# Mutating a minibinder against an Oxalobacteraceae host attachment protein

The target is a host attachment protein from Oxalobacteraceae, possibly a single domain of it.

Target sequence: MNTTWIVSANASRARFFSQEQPSDQLEEINDMVNDSVRERILDASETDKLGPTSGTKSVHNTGGATPNKQYQPATMPDEHMAELFARDIAGFLRKAHQEGRFQQLTLVVSPQFLGMLRKLLAPELESAVKLEINKDYTQFSPAQLREQVLAHMGKG

Starting minibinder: PSLEEKIREILADAPVDAYMYIYENGDEEDFEEYYEALMNGDVDGILRLVKKYFKDIDNPNIKLYIRYLEYLRRRR

A model of the two together, with the target as the first chain:
């Protein structure tokens, strides 16, 4: 019988799971993080500064009220950074498939990222992709992810 | 490692994960409100939106982040 990998991803994170049967528990086998996107978000959100006292930062220097943060928060992550990440994911999947690590592939990818990832998948992976779920489940537990995948297979 | 260091390690990823999830899955108004709350240190705004978007998600690190935000709110 064949090993199925499930890829759960958005533009900042990709998690990879393995199972032999659709009802099996998912085993997480890899976890990729888009460091460039993570760095931009951390800079914008100042998450290293805990609590409300972070409001003491100053935007007034010698030159006046010059912005010192990224000016496109609603457009993050950058499409270029997402493309580079999608290439990393696609490369990992191509290599793993060539090594025989899986025979079937399920993609669980956020709406905005799925199209980009599909463009970059190697042609030989097209026949391996058996299910595509256009959802961002990257924050779900493996048990929740498994339940959602089963539901999308039309058995839920 | 101290308790504080363990909490910092767990919380290093949770704010980013919450941010990305709300960006990917929230409407534009909610994301803009969330972003402004982060920039202003508005713990109430942050907590409200993280709870809204994660109420049905079993994610231990986000649950810890919520508890930490509730702790910060109580200190005020």
């Amino acid at each position: 019988m064949n090993t199925t990998w499930i890829v759960s991803a958005n533009a900042s994170r990709a998690r990879f799971f393995s199972q032999e049967q659709p009802s099996d528990q998912l085993e997480e086998i890899n976890d990729m993080v888009n460091d460039s996107v993570r760095e931009r978000i951390l800079d914008a959100s100042e998450t290293d500064k805990l609590g409300p006292t972070s409001g003491t930062k100053s935007v007034h220097n010698t030159g006046g009220a010059t912005p010192n943060k990224q000016y496109q928060p609603a457009t993050m992550p950058d499409e270029h950074m997402a493309e580079l990440f999608a290439r990393d994911i696609a490369g990992f999947l191509r290599k793993a498939h060539q090594e025989g690590r899986f025979q079937q592939l399920t993609l669980v990818v956020s709406p905005q990222f799925l199209g980009m990832l599909r463009k970059l998948l190697a042609p030989e992976l097209e026949s391996a992709v058996k299910l595509e779920i256009n959802k961002d489940y990257t924050q779900f537990s493996p048990a929740q992810l498994r339940e959602q995948v089963l539901a999308h297979m039309g058995k839920g | 490692p101290s308790l504080e260091e363990k909490i910092r390690e767990i919380l290093a990823d949770a704010p980013v994960d919450a941010y990305m999830y709300i960006y990917e899955n929230g409407d534009e108004e909610d994301f803009e409100e969330y972003y402004e709350a982060l920039m202003n240190g508005d713990v109430d705004g942050i907590l409200r939106l993280v709870k809204k978007y994660f109420k049905d998600i079993d994610n231990p690190n986000i649950k810890l982040y919520i508890r930490y935000l509730e702790y910060l709110r109580r200190r005020r």

All structures and binding outcomes here are computed predictions, with no experimental measurements behind them.

## L38F

The first mutant replaces Leu38, which sits in the binder's second helix and rests against the target's Ser45. I'd call L38F a winner for predicted binding, and it becomes the running best. The binder shifts, and Phe38 reaches the target's Ile41 as well as Ser45. The broader ring probably covers more of this helical surface, including a hydrophobic side chain that leucine misses.

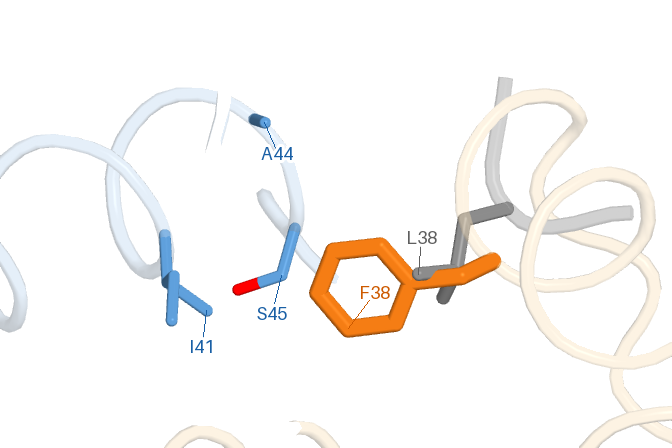
Close-up of L38F near target Ile41, Ala44 and Ser45, with the old side chain in gray, the new one in orange and the target's residues in blue. In every panel, a dashed line is a polar contact in that particular model; the text goes by what most predictions agree on, which may be fewer bonds.

## F54Y

Phe54, in the binder's third helix, lies against the target's Gln139. Relative to the running best, predicted binding improves with F54Y, so the mutation is kept. The pose adjusts, and Tyr54 retains the packing while adding a hydrogen bond to Gln139. The likely benefit is the hydroxyl, which gives the glutamine's amide a polar partner without sacrificing the ring.

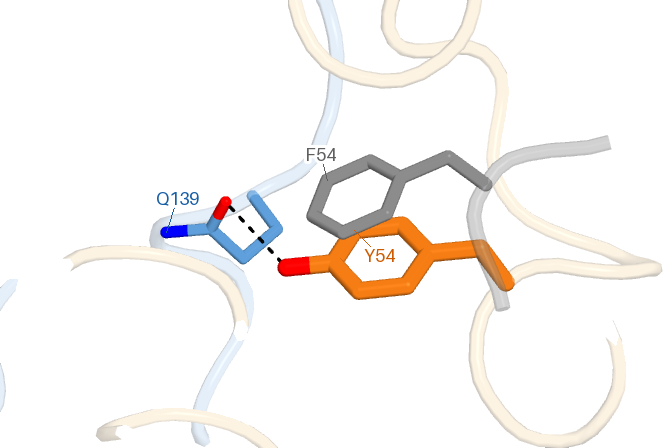
Close-up of F54Y with target Gln139.

## F38L

This mutation restores leucine at binder position 38, where phenylalanine contacts target Ile41 and Ser45. With the running best as the baseline, F38L sharply lowers predicted affinity. The mutant has no reliable docked arrangement, so Phe38 stays. Both directions of the swap favor the ring, suggesting that its extra reach matters even with Tyr54 in place.

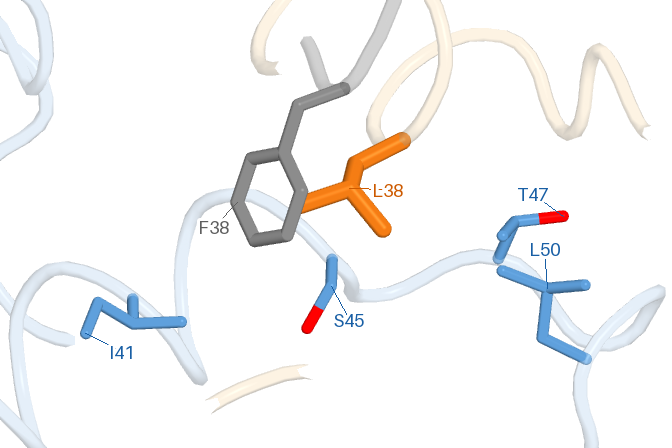
Close-up of F38L with target Ile41, Ser45, Thr47 and Leu50.

## V16E

Val16, in the binder's first helix, nestles against target Arg38, Ile41 and Leu42. I'd call V16E a loser for predicted binding, by a wide margin, and it is dropped. The modelled complex is too uncertain to read contacts from. Although glutamate could in principle pair with the arginine, burying a charge beside isoleucine and leucine probably costs more than that pairing returns.

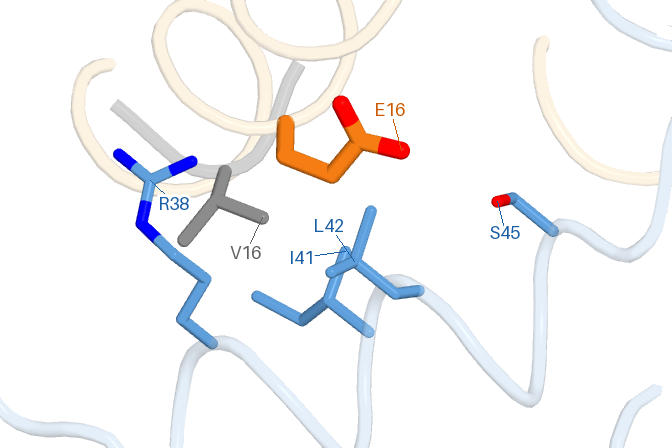
Close-up of V16E with target Arg38, Ile41, Leu42 and Ser45.

## P15I

Pro15, also in the binder's first helix, has no consistent contact with the target. Computed binding improves with P15I, which joins the running best. Ile15 packs against target Leu42 and Asp48, and the binder settles into a new position. Its Glu9 gains a salt bridge to target Arg38, its Ala12 meets Leu42, and its Phe38 reaches Ala44.

Isoleucine supplies hydrophobic surface and restores the backbone NH that proline lacks. Better packing, a more regular helix or both could explain the gain.

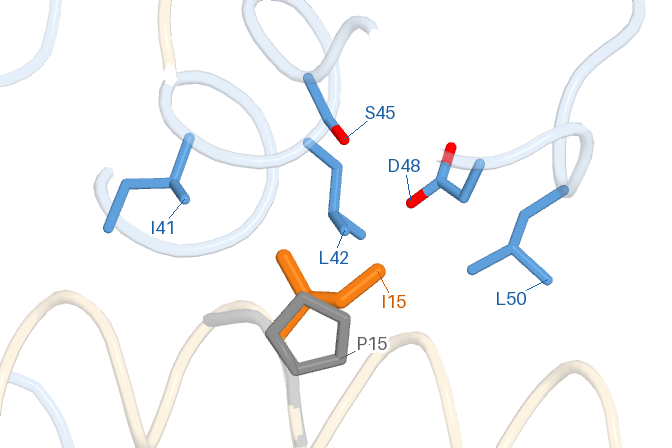
Close-up of P15I with target Ile41, Leu42, Ser45, Asp48 and Leu50.

## Y65R

Tyr65, in the binder's fourth helix, only grazes target Thr47. Against the running best, Y65R greatly lowers predicted affinity and is discarded. No dependable pose emerges, and so faint a contact does not explain the loss. The tyrosine may help hold the binder's own helices together.

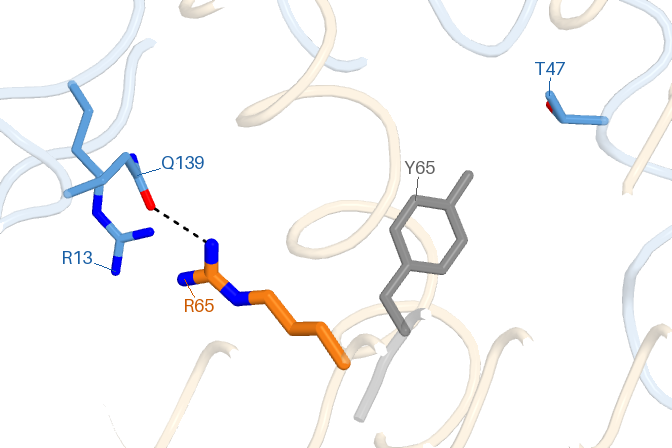
Close-up of Y65R with target Arg13, Thr47 and Gln139.

## N59D

Asn59, in a binder loop, hydrogen-bonds to both the backbone and the side chain of target Gln139. I'd call N59D a heavy loser for predicted binding, so asparagine remains. Asp59 merely brushes Gln139, while binder Met20 loses target Val37 and binder Asp58 stops packing on target Ser141. Asparagine can both donate and accept hydrogen bonds, whereas charged aspartate only accepts. Losing the donor probably undoes this attachment.

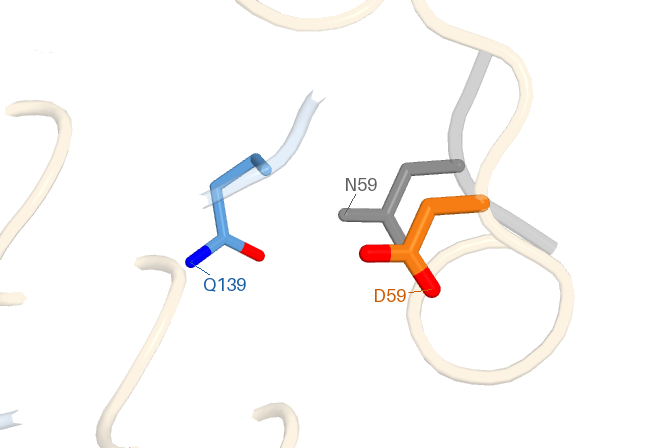
Close-up of N59D with target Gln139.

## R8N

Arg8, early in the binder's first helix, leans on target Leu50. With R8N, predicted binding is essentially unchanged, and the running best keeps arginine. Asn8 finds no lasting partner. Binder Tyr23 also loses its packing on target Pro77, and binder Asn25 its hydrogen bond to target Asp136. These contacts appear to contribute little in this setting.

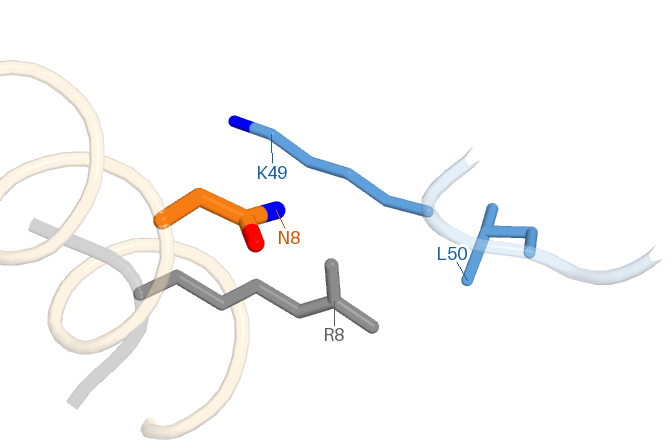
Close-up of R8N with target Lys49 and Leu50.

## R8G

This mutant removes the side chain of binder Arg8, the one that touches target Leu50. R8G leaves predicted affinity at about the level of the running best and is not carried forward. Gly8 makes no stable target contact either. Since both asparagine and glycine are tolerated, the arginine's contact is probably peripheral.

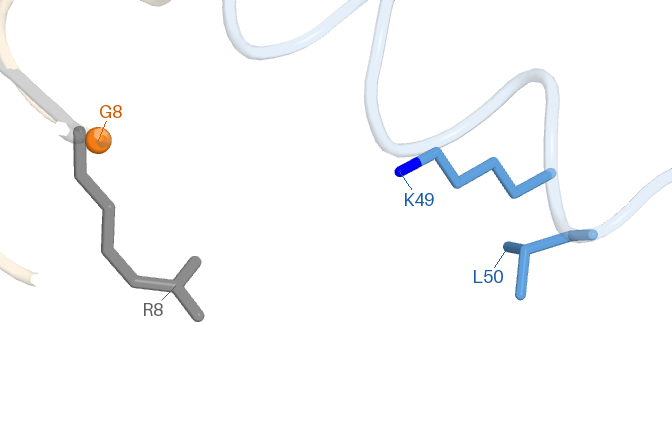
Close-up of R8G with target Lys49 and Leu50.

## D58S

Binder loop residue Asp58 packs on target Ser141 and shares a backbone-to-backbone hydrogen bond with it. Its backbone also bonds to target Gln144. I'd call D58S a major loser for predicted binding, and it is set aside. The mutant cannot be placed on the target with confidence. Serine has the same backbone groups, so those bonds alone do not explain the result. Aspartate may help shape the loop that presents them.

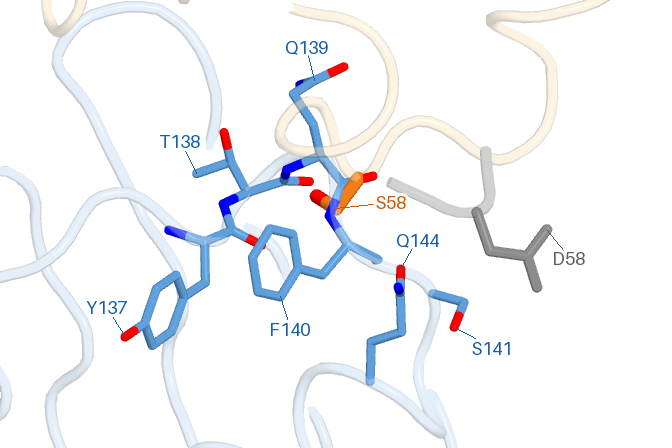
Close-up of D58S, superimposed on the earlier design's pose, with target Gln139, Phe140, Ser141 and Gln144.

## V16K

Here lysine replaces binder Val16, amid target Arg38, Ile41 and Leu42. Relative to the running best, predicted binding deteriorates severely with V16K, and valine stays. Again there is no trustworthy pose. Repulsion from the arginine could contribute, but glutamate fares badly too. The explanation that fits both is that this site suits a compact nonpolar side chain over a longer, charged one.

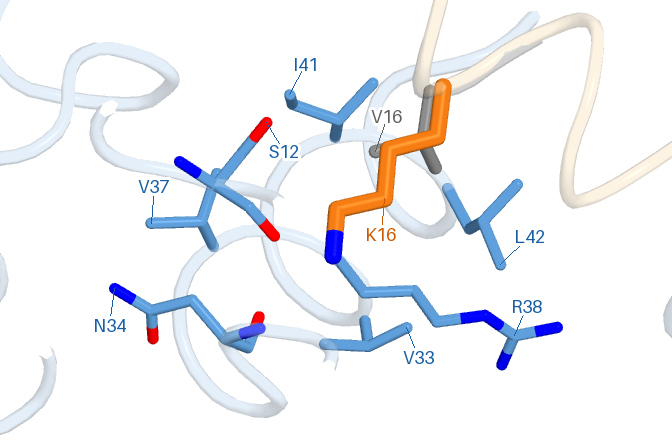
Close-up of V16K, superimposed on the earlier design's pose, with target Val37, Arg38, Ile41 and Leu42.

## M20E

Met20, a helical turn beyond Val16 on the binder, fits among target Ser12, Val37, Ile41 and Pro77. Taking the running best as the baseline, M20E lowers predicted affinity drastically and is rejected. The prediction yields no convincing complex. Flexible methionine can mold itself to this mostly nonpolar patch, whereas glutamate would probably shed water without finding a countercharge.

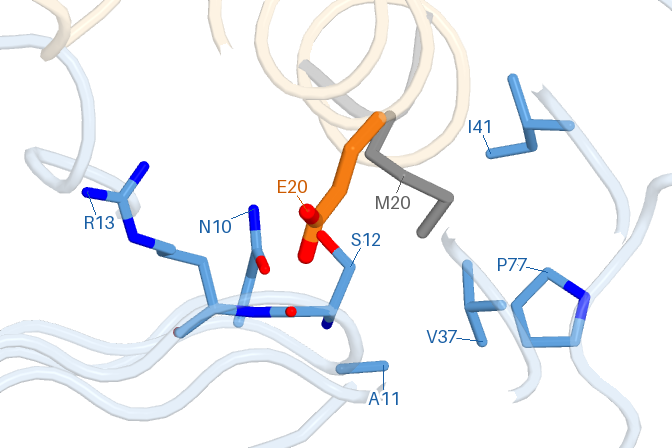
Close-up of M20E, superimposed on the earlier design's pose, with target Ser12, Val37, Ile41 and Pro77.

## I57T

Ile57, in the binder's loop, presses against target Gln139 and Phe140. I'd call I57T a loser for predicted binding, and by a lot, so isoleucine is retained. The binder moves, leaving Thr57 without a steady contact. Binder Tyr54 and Asp56 lose their hydrogen bonds to target Gln139 and Gln144, respectively, and binder Asp58 no longer packs on Ser141. Threonine is branched like isoleucine but smaller and more polar, so hydrophobic bulk here probably seats the surrounding polar contacts.

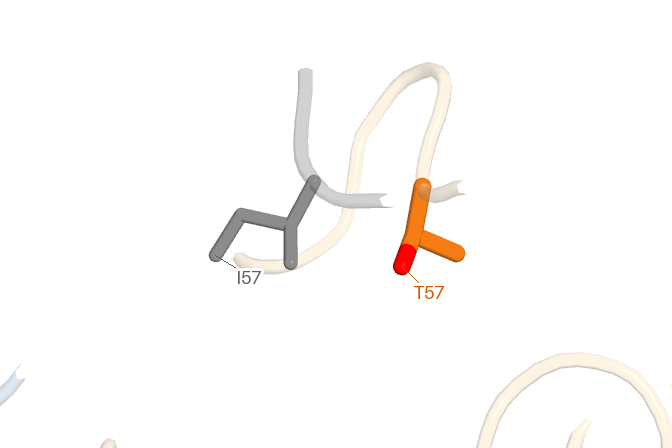
Close-up of I57T, with the earlier binder superimposed on the mutant's pose and no target residues drawn.

## E24D

Glu24, in the binder's first helix, puts a negative charge near the target's similarly charged Asp136. Predicted binding improves with E24D, making this mutant the running best. Asp24 packs against target Ser110 and Asp136, and binder Tyr23 gains contact with target Gln112. Binder Asn25 now hydrogen-bonds to the backbone of Asp136 instead of its side chain. Meanwhile, binder Met20 and Asp58 lose their packing on target Val37 and Ser141, respectively.

The like charges remain close, so the gain is hard to attribute to relieved repulsion. More plausibly, the shorter side chain lets this end of the helix fit better.

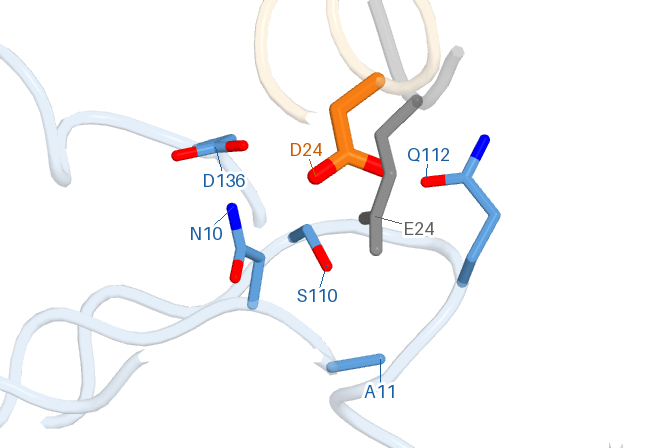
Close-up of E24D with target Asn10, Ser110, Gln112 and Asp136.

## I46L

Ile46, in the binder's third helix, makes only glancing contact with target Thr47. Compared with the running best, I46L lowers predicted affinity steeply and is not kept. Its placement on the target is unreliable, which the original contact does little to explain. Leucine has the same size but branches differently, and that might disturb the binder's internal packing.

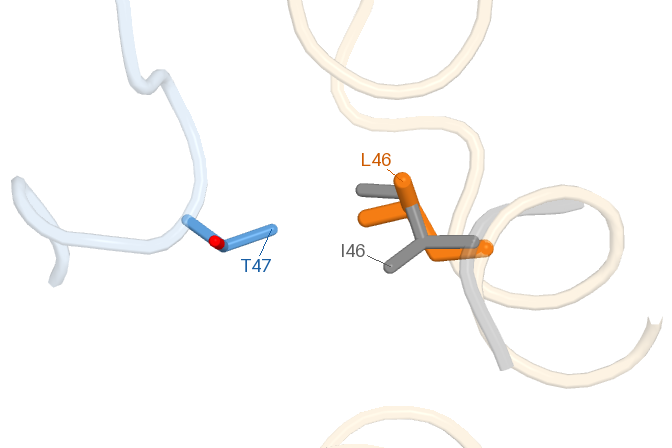
Close-up of I46L, superimposed on the earlier design's pose, with target Thr47.

## A12Y

Ala12, in the binder's first helix, sits against target Leu42. I'd call A12Y a severe loser for predicted binding, and alanine stays. No credible binding pose is found. Where a methyl group already reaches the target, a tyrosine ring probably has too little room and pushes the surfaces apart.

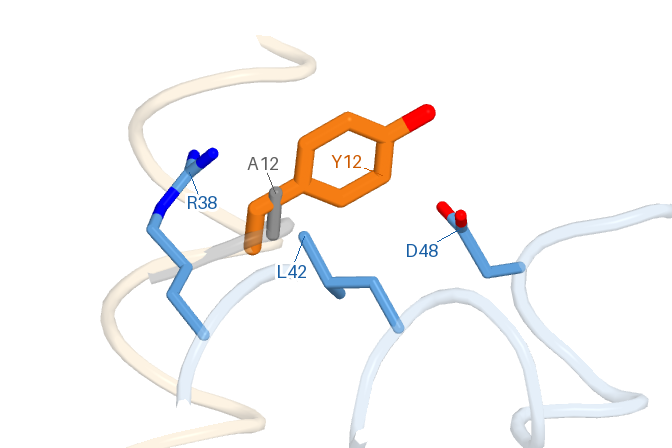
Close-up of A12Y, superimposed on the earlier design's pose, with target Arg38, Leu42 and Asp48.

## D17M

Asp17, in the binder's first helix, forms a salt bridge with target Arg13 and packs against Gln139. With D17M, predicted binding falls far below that of the running best, which keeps aspartate. Met17 still touches Gln139, but the salt bridge is gone. Binder Asn25 also loses its hydrogen bond to the backbone of target Asp136, and binder Asn59 its bond to the Gln139 side chain. The charge pair probably helps align these neighbors in a way that packing alone cannot.

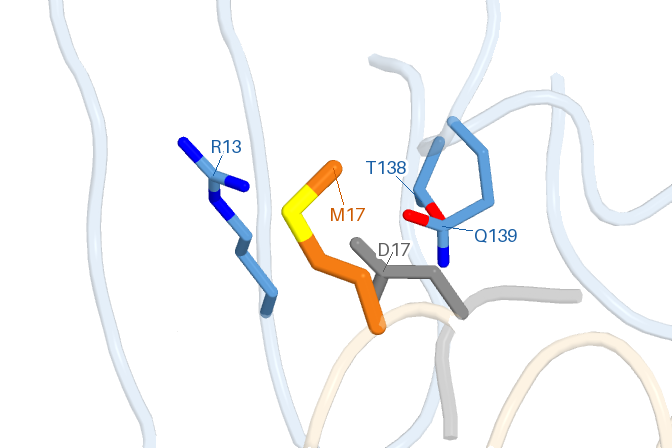
Close-up of D17M with target Arg13, Thr138 and Gln139.

## The best design

The best design overall carries P15I, E24D, L38F and F54Y. It is predicted to bind far better than the starting minibinder, and its interface is modelled with confidence.

Final sequence: PSLEEKIREILADAIVDAYMYIYDNGDEEDFEEYYEAFMNGDVDGILRLVKKYYKDIDNPNIKLYIRYLEYLRRRR

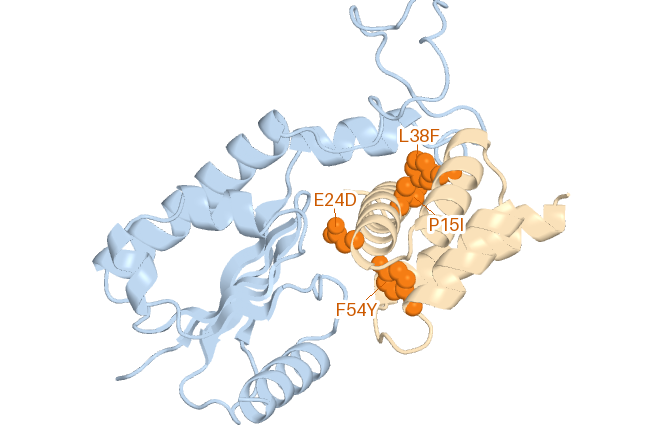
The whole final complex, with the target in pale blue, the binder in pale orange and the side chains that differ from the start as orange spheres.

## What this target wants from a binder

The predictions favor nonpolar side chains of well-matched size around the target's Ile41 and Leu42. On the binder, that means a small residue at 12, branched hydrophobic residues at 15 and 16, methionine at 20 and an aromatic ring at 38.

Around target Gln139, they favor specific polar partners supported by packing. Binder Tyr54 and Asn59 supply hydrogen bonds, Ile57 provides hydrophobic bulk against Phe140, and the backbone at 56 and 58 bonds to Gln144. Aspartate is preferred to serine at 58, to glutamate at 24 and to methionine at 17, where it pairs with target Arg13. Binder Asp13 also pairs with target Arg38, though it is never mutated.

The predictions argue against charges at binder positions 16 and 20, a bulky ring at 12, proline at 15, threonine at 57 and aspartate at 59. Position 8 tolerates both replacements tried, but sparse contact is no guarantee of such freedom: Ile46 and Tyr65 hardly meet the target, yet the predictions strongly favor keeping both.